# Mutating a helical minibinder against an Oleiphilus DksA-type protein

The target was a DksA C4-type domain-containing protein from an unclassified Oleiphilus: MSETLDTSRFELLKKQIVQRAVLLLVLINENARTSEADAKTNMFVVDESEAEGLVIAKSERELTSLVRALVWLESTSAGMCANCSEPIKNLSLEKAIDDRLCERCVKHGG

The starting binder had 92 residues: SREEEEAERLRREIEELLEELEELIRELRDANPKRRPSRREFYAIIIIYVIRFVIEASEDLADNPTLLRKLIEFLPNQIRRLRRYLRRRRRQ

The site was a helical face of the target, where hydrophobic residues including Val18, Val22, Leu25, Leu63, Val67 and Leu70 were flanked by polar ones such as Lys15, Asn29, Glu60 and Glu74. The binder covered it with its second, third and fourth helices. All structures and binding effects here were computed from modelled interfaces, not measured.

The starting design was the first lead, and every mutation was made in the binder.

## Tyr43Lys and Phe53Ala

With lysine in place of Tyr43 and alanine in place of Phe53, predicted affinity matched the current lead's. Lys43 traded packing against the target's Ile28, Glu60 and Leu63 for a salt bridge to Glu60, while Ala53 only grazed the patch around target Val18 and Leu70. New charge pairs, including binder Glu73 with target Arg33, may have offset the lost packing.

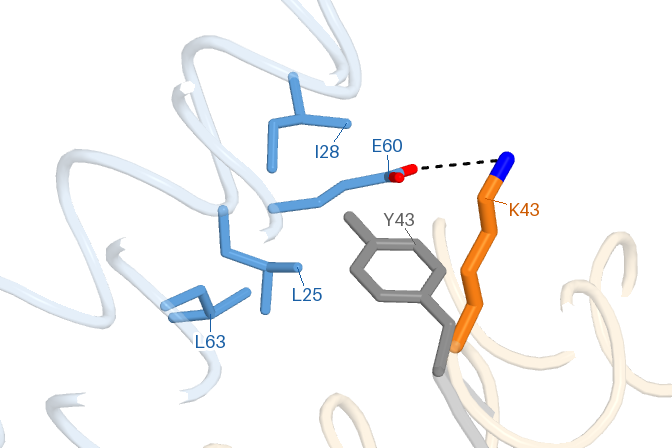
Tyr43Lys beside target Leu25, Ile28, Glu60 and Leu63, with the old side chain gray, the new one orange and target residues blue. Only one of the repeated predictions is pictured each time, with dashes for its possible hydrogen bonds; a bond that most other predictions lack is treated as absent in the text.

## Leu61Pro and Leu67Phe

Proline in place of Leu61 and phenylalanine in place of Leu67 were predicted to make a poorer binder than the lead. The leucines had covered the target's Val18, Gln19 and Val22, and the mutant found no reliable binding mode. Proline may have disrupted the third helix.

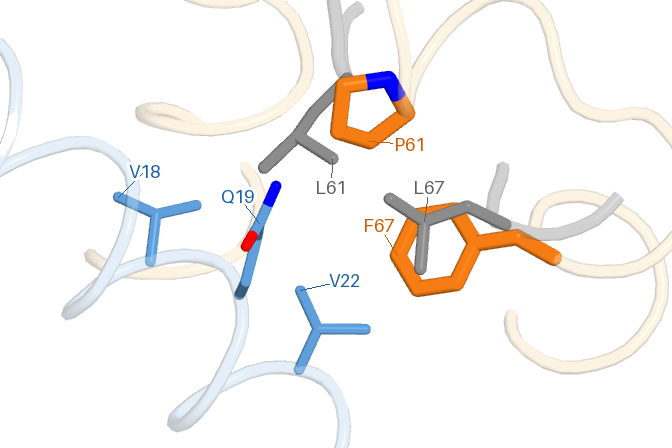
Leu61Pro and Leu67Phe near target Val18, Gln19 and Val22.

## Tyr49Trp and Asp60Gln

The mutant with tryptophan in place of Tyr49 and glutamine in place of Asp60 looked worse in the models, and its placement was uncertain. It put a larger ring where tyrosine had met the target's Val67, Leu70 and Val71, and removed the charge paired with target Lys15.

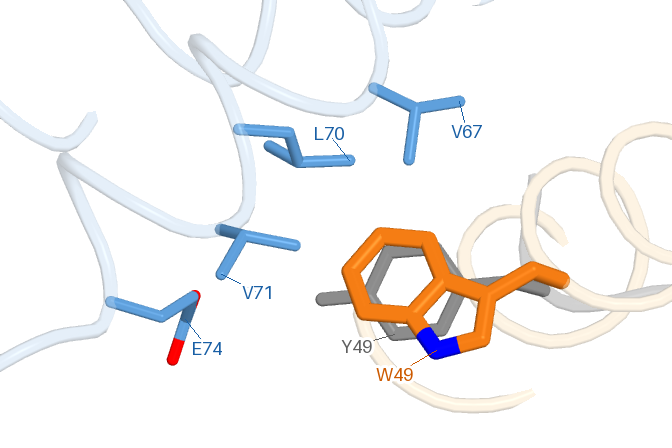
Tyr49Trp near target Val67, Leu70, Val71 and Glu74.

## Phe42Met and Asp60Lys

With methionine in place of Phe42 and lysine in place of Asp60, the design behaved as a compromised binder in the prediction and did not dock convincingly. Phe42 had rested on target Thr64. Reversing the charge that faced target Lys15 was a plausible source of repulsion.

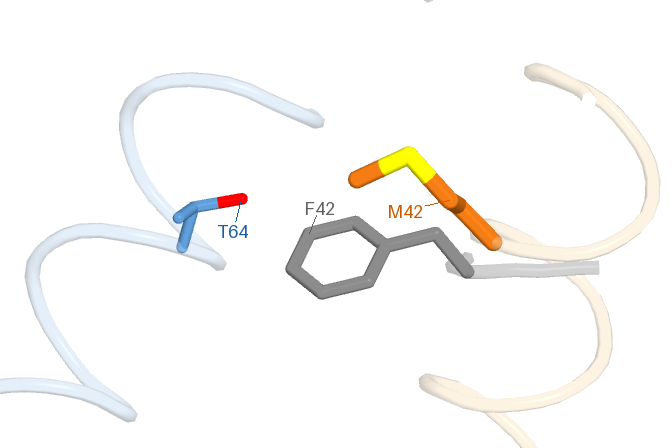
Phe42Met near target Thr64, with the mutant laid onto the earlier design's pose.

## Ile47Gln and Leu67Lys

Glutamine in place of Ile47 and lysine in place of Leu67 decreased predicted affinity, leaving no dependable complex. Ile47 had only brushed target Leu25, but Leu67 had packed against target Val22, a poor partner for a charged group.

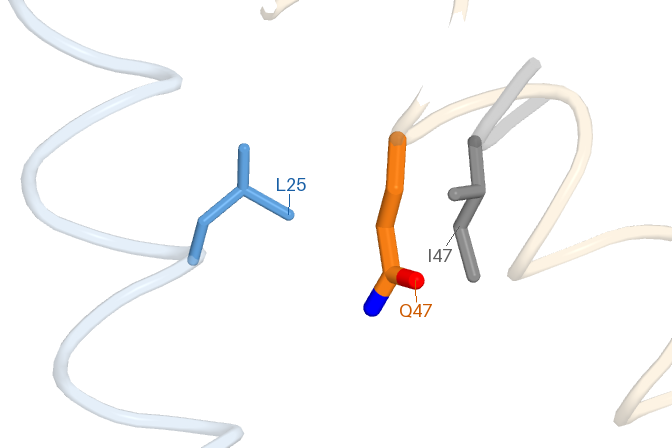
Ile47Gln near target Leu25.

## Leu61Met and Arg81Phe

Methionine in place of Leu61 and phenylalanine in place of Arg81 gave a binder expected to be on par with the current lead. The flexible, nonpolar methionine kept leucine's contacts with target Val18 and Gln19 and also reached Val22. Arg81 had been marginal, and Phe81 made no lasting contact.

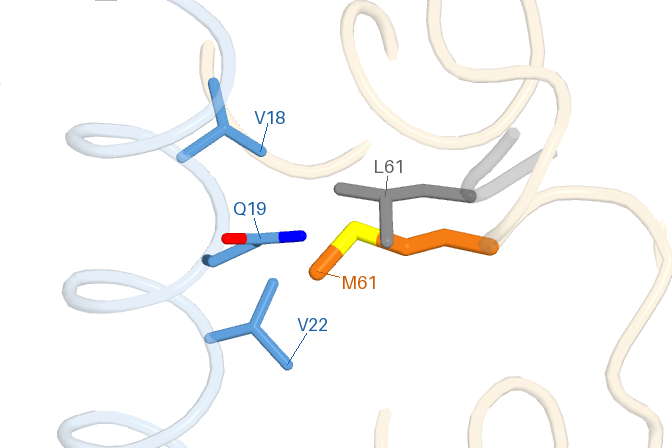
Leu61Met near target Val18, Gln19 and Val22.

## Ile51Arg and Lys70Val

The mutant with arginine in place of Ile51 and valine in place of Lys70 looked like a worse binder in the models, with no settled position. The original residues had packed against target Leu25 and Val26, respectively. Burying arginine against leucine was probably costly, and valine lacked lysine's reach.

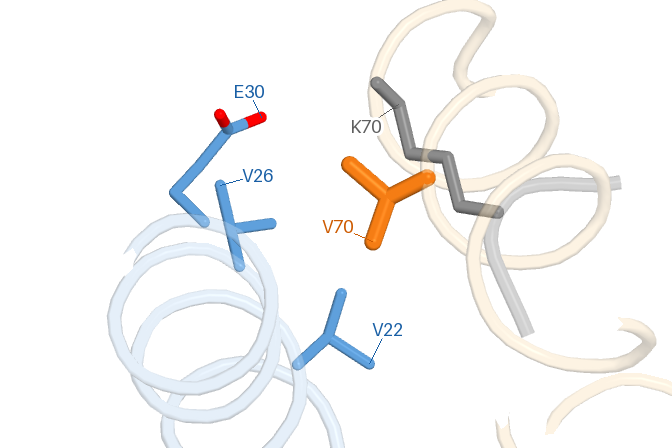
Lys70Val near target Val22, Val26 and Glu30.

## Phe53Leu and Leu61Asn

Leucine in place of Phe53 with asparagine in place of Leu61 yielded a compromised binder in the prediction, without a trustworthy pose. Both original residues had covered target Val18, so losing a ring and adding a polar amide may have left it poorly buried.

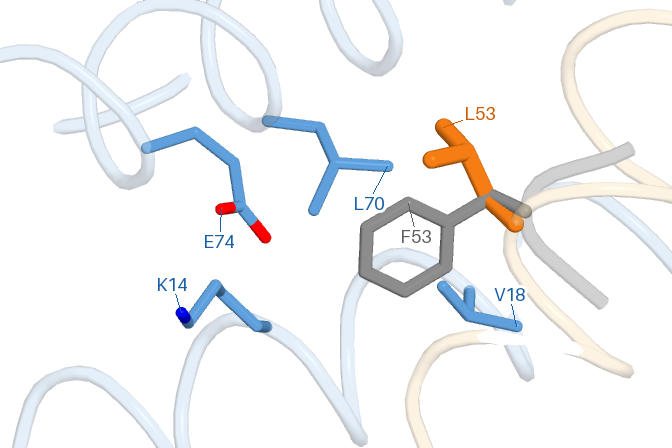
Phe53Leu near target Lys14, Val18, Leu70 and Glu74.

## Tyr49Asp and Phe74Leu

With aspartate in place of Tyr49 and leucine in place of Phe74, predicted affinity was about unchanged. Leu74 preserved the packing against target Leu25 and Asn29, suggesting that an aliphatic side chain sufficed. Asp49 abandoned the target's Val67, Leu70 and Val71, and the contacts did not explain why this was tolerated.

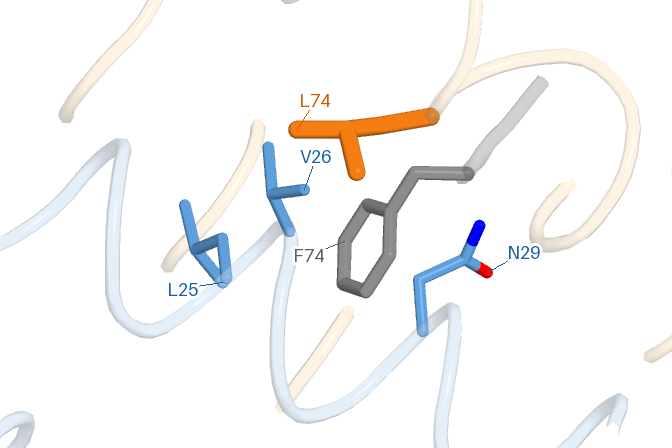
Phe74Leu near target Leu25, Val26 and Asn29.

## Arg39Lys and Tyr49Phe

With lysine in place of Arg39 and phenylalanine in place of Tyr49, the mutant was predicted to bind less well than the lead, and could not be placed confidently. Lysine kept the charge that had paired with target Glu60, and phenylalanine kept the ring, so the old contacts offered no clear explanation.

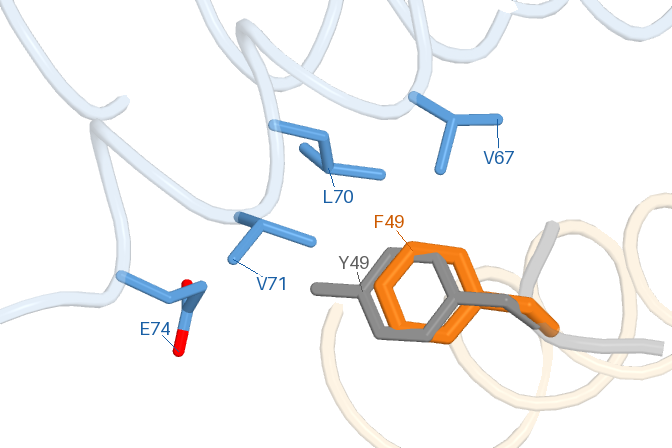
Tyr49Phe near target Val67, Leu70, Val71 and Glu74.

## Asp60Leu and Leu61Ala

The mutant with leucine in place of Asp60 and alanine in place of Leu61 looked weaker in the models, and its docking was unresolved. The third helix had lost both its charge for target Lys15 and its bulk against target Val18 and Gln19.

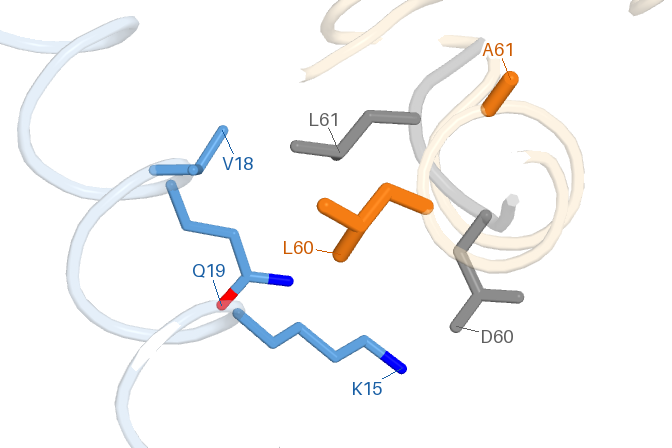
Asp60Leu and Leu61Ala near target Lys15, Val18 and Gln19.

## Leu61Ala and Arg81Tyr

With alanine in place of Leu61 and tyrosine in place of Arg81, the design was predicted to be a compromised binder, again lacking a reliable pose. Since an aromatic at 81 had been tolerated earlier, the shortened side chain facing target Val18 was the likelier cause.

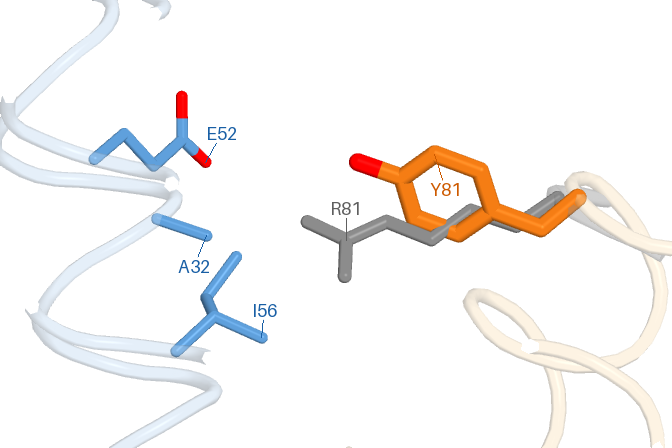
Arg81Tyr near target Ala32, Glu52 and Ile56, with the mutant laid onto the earlier design's pose.

## Phe53Tyr and Leu61Val

Tyrosine in place of Phe53 and valine in place of Leu61 left predicted affinity level with the lead's. Tyr53 still covered target Val18 and Leu70 and hydrogen-bonded to target Glu74. Val61 made little contact, but binder Val54 now met Val18, perhaps compensating. Binder Asp60 lost its salt bridge, which suggested that this pairing was not essential.

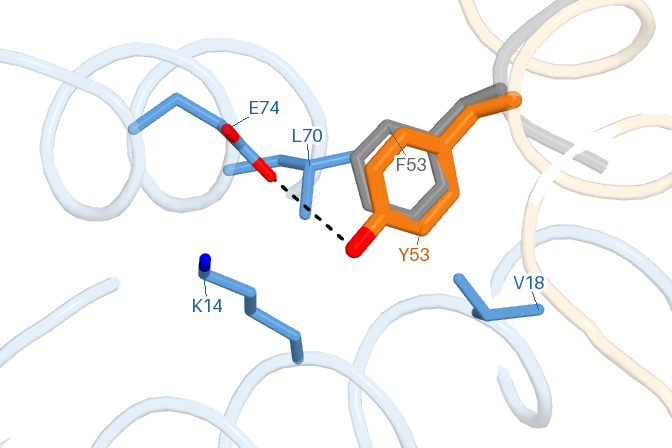
Phe53Tyr near target Lys14, Val18, Leu70 and Glu74.

## Phe42Val and Tyr43Asp

Valine in place of Phe42 and aspartate in place of Tyr43 were expected to make a poorer binder, with no well-defined complex. Beyond the loss of two packing rings, Asp43 would have faced the target's Glu60. Repulsion there would fit the earlier tolerance of lysine.

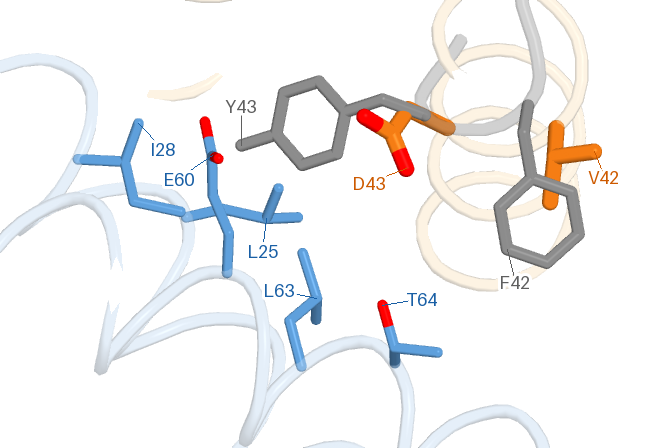
Phe42Val and Tyr43Asp near target Leu25, Ile28, Glu60, Leu63 and Thr64.

## Ile46Ser and Val50Ile

The mutant with serine in place of Ile46 and isoleucine in place of Val50 looked like a far better binder in the models, and became the current lead. Ser46 still lay against the target's Leu63 and Val67, while position 50 shifted from target Ala21 and Leu25 to Val18 and Ala21. Binder Phe74 gained target Ile28.

A smaller residue one turn from a larger one may have let the helix seat better, though neither mutation was tested alone. The gain came even though binder Arg39 lost its salt bridge and approached the like-charged target Arg61.

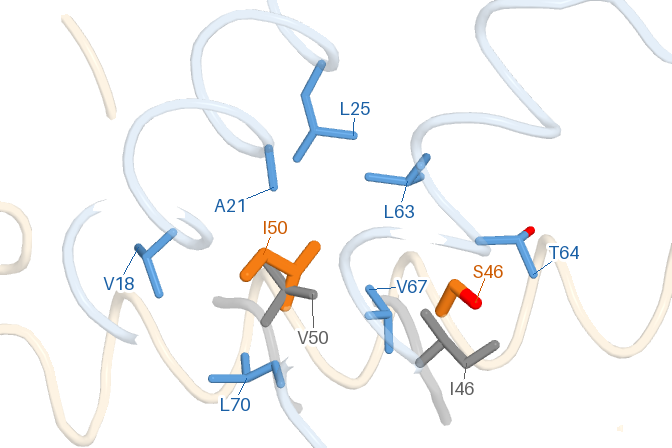
Ile46Ser and Val50Ile near target Val18, Ala21, Leu25, Leu63, Thr64, Val67 and Leu70.

## Phe53Leu and Leu61Ile

In this new lead, leucine in place of Phe53 and isoleucine in place of Leu61 gave a severely compromised binder in the prediction. Leu53 kept target Leu70 but lost Val18 and Glu74. Ile61 packed against target Val22, while binder Leu67 and Lys70 lost their hold on target Val22 and Val26. Both Leu53 mutants had fared poorly, yet alanine had been tolerated, so size alone was no explanation.

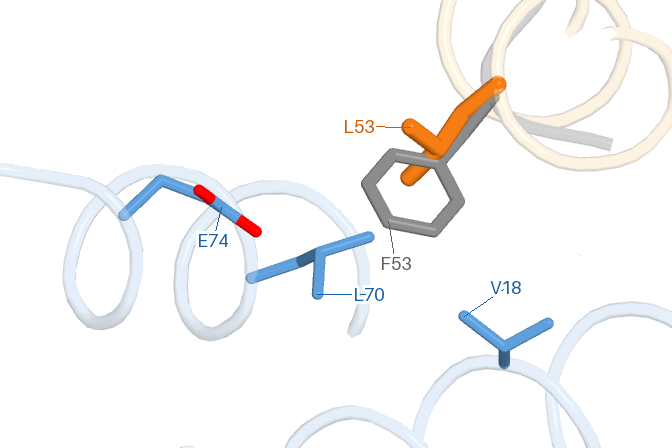
Phe53Leu near target Val18, Leu70 and Glu74.

## Glu73Gln and Phe74Asn

Glutamine in place of Glu73 and asparagine in place of Phe74 lowered predicted affinity. Gln73 gained a hydrogen bond to target Asn29 as binder Asn77 lost its own. Asn74 gave up most of the packing against target Leu25, Ile28 and Asn29. Given leucine's earlier tolerance, this position probably needed nonpolar bulk.

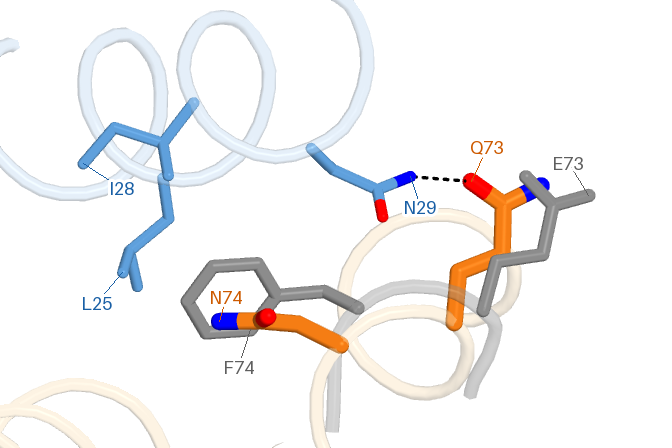
Glu73Gln and Phe74Asn near target Leu25, Ile28 and Asn29.

## Phe42Asn and Ala57Lys

Asparagine in place of Phe42 and lysine in place of Ala57 were predicted to make a better binder, and this mutant became the current lead. Position 42 only skimmed target Thr64 before and after. Lys57 formed a salt bridge with target Glu74 where alanine had made no steady contact, the most evident explanation, though it was not isolated.

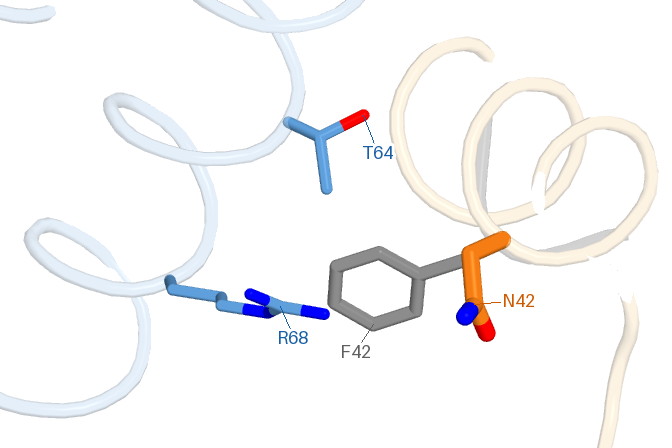
Phe42Asn near target Thr64 and Arg68.

## Ser58Glu and Asn77Met

The mutant with glutamate in place of Ser58 and methionine in place of Asn77 looked neither better nor worse in the models, and was not kept. Glu58, in a loop, leaned on target Val18, which serine had only grazed. Met77 exchanged a hydrogen bond to target Asn29 for packing against Asn29 and Ala32, apparently an even trade.

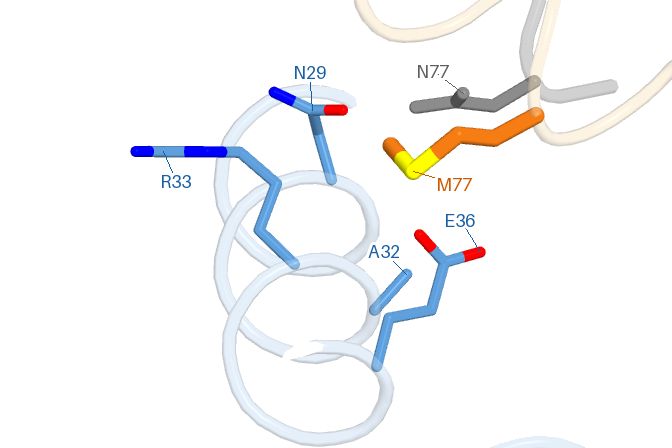
Asn77Met near target Asn29, Ala32, Arg33 and Glu36.

## The final design and what the target wants

The best design carried Phe42Asn, Ile46Ser, Val50Ile and Ala57Lys, and was predicted to bind far better than the start, with a confidently modelled interface: SREEEEAERLRREIEELLEELEELIRELRDANPKRRPSRRENYAISIIYIIRFVIEKSEDLADNPTLLRKLIEFLPNQIRRLRRYLRRRRRQ

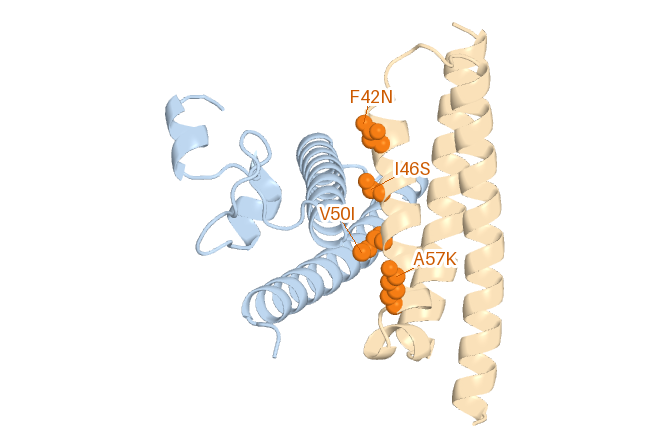
The final complex, with the target pale blue, the binder pale orange and side chains differing from the start as orange spheres.

The predictions favored a closely fitted second helix, with small Ser46 against target Val67 and larger Ile50 against target Val18 and Ala21. The binder's Tyr43, Tyr49, Ile51 and Phe53 completed that surface, and tyrosine also served at 53. On the fourth helix, they favored Leu67 over target Val22, Lys70 over target Val26, and nonpolar bulk at 74 over target Leu25.

Around this core they favored complementary polar groups, with binder Lys57 meeting target Glu74, binder Glu73 meeting target Arg33, binder Arg81 meeting target Glu60, and binder Asn77 meeting target Asn29.

Always as part of paired mutations, they disfavored charges at binder positions 51 and 67, aspartate at 43, leucine at 53, asparagine at 74 and each replacement tried for Asp60. Position 61 tolerated methionine or valine, whereas mutants with proline, asparagine, alanine or isoleucine there were predicted to bind less well.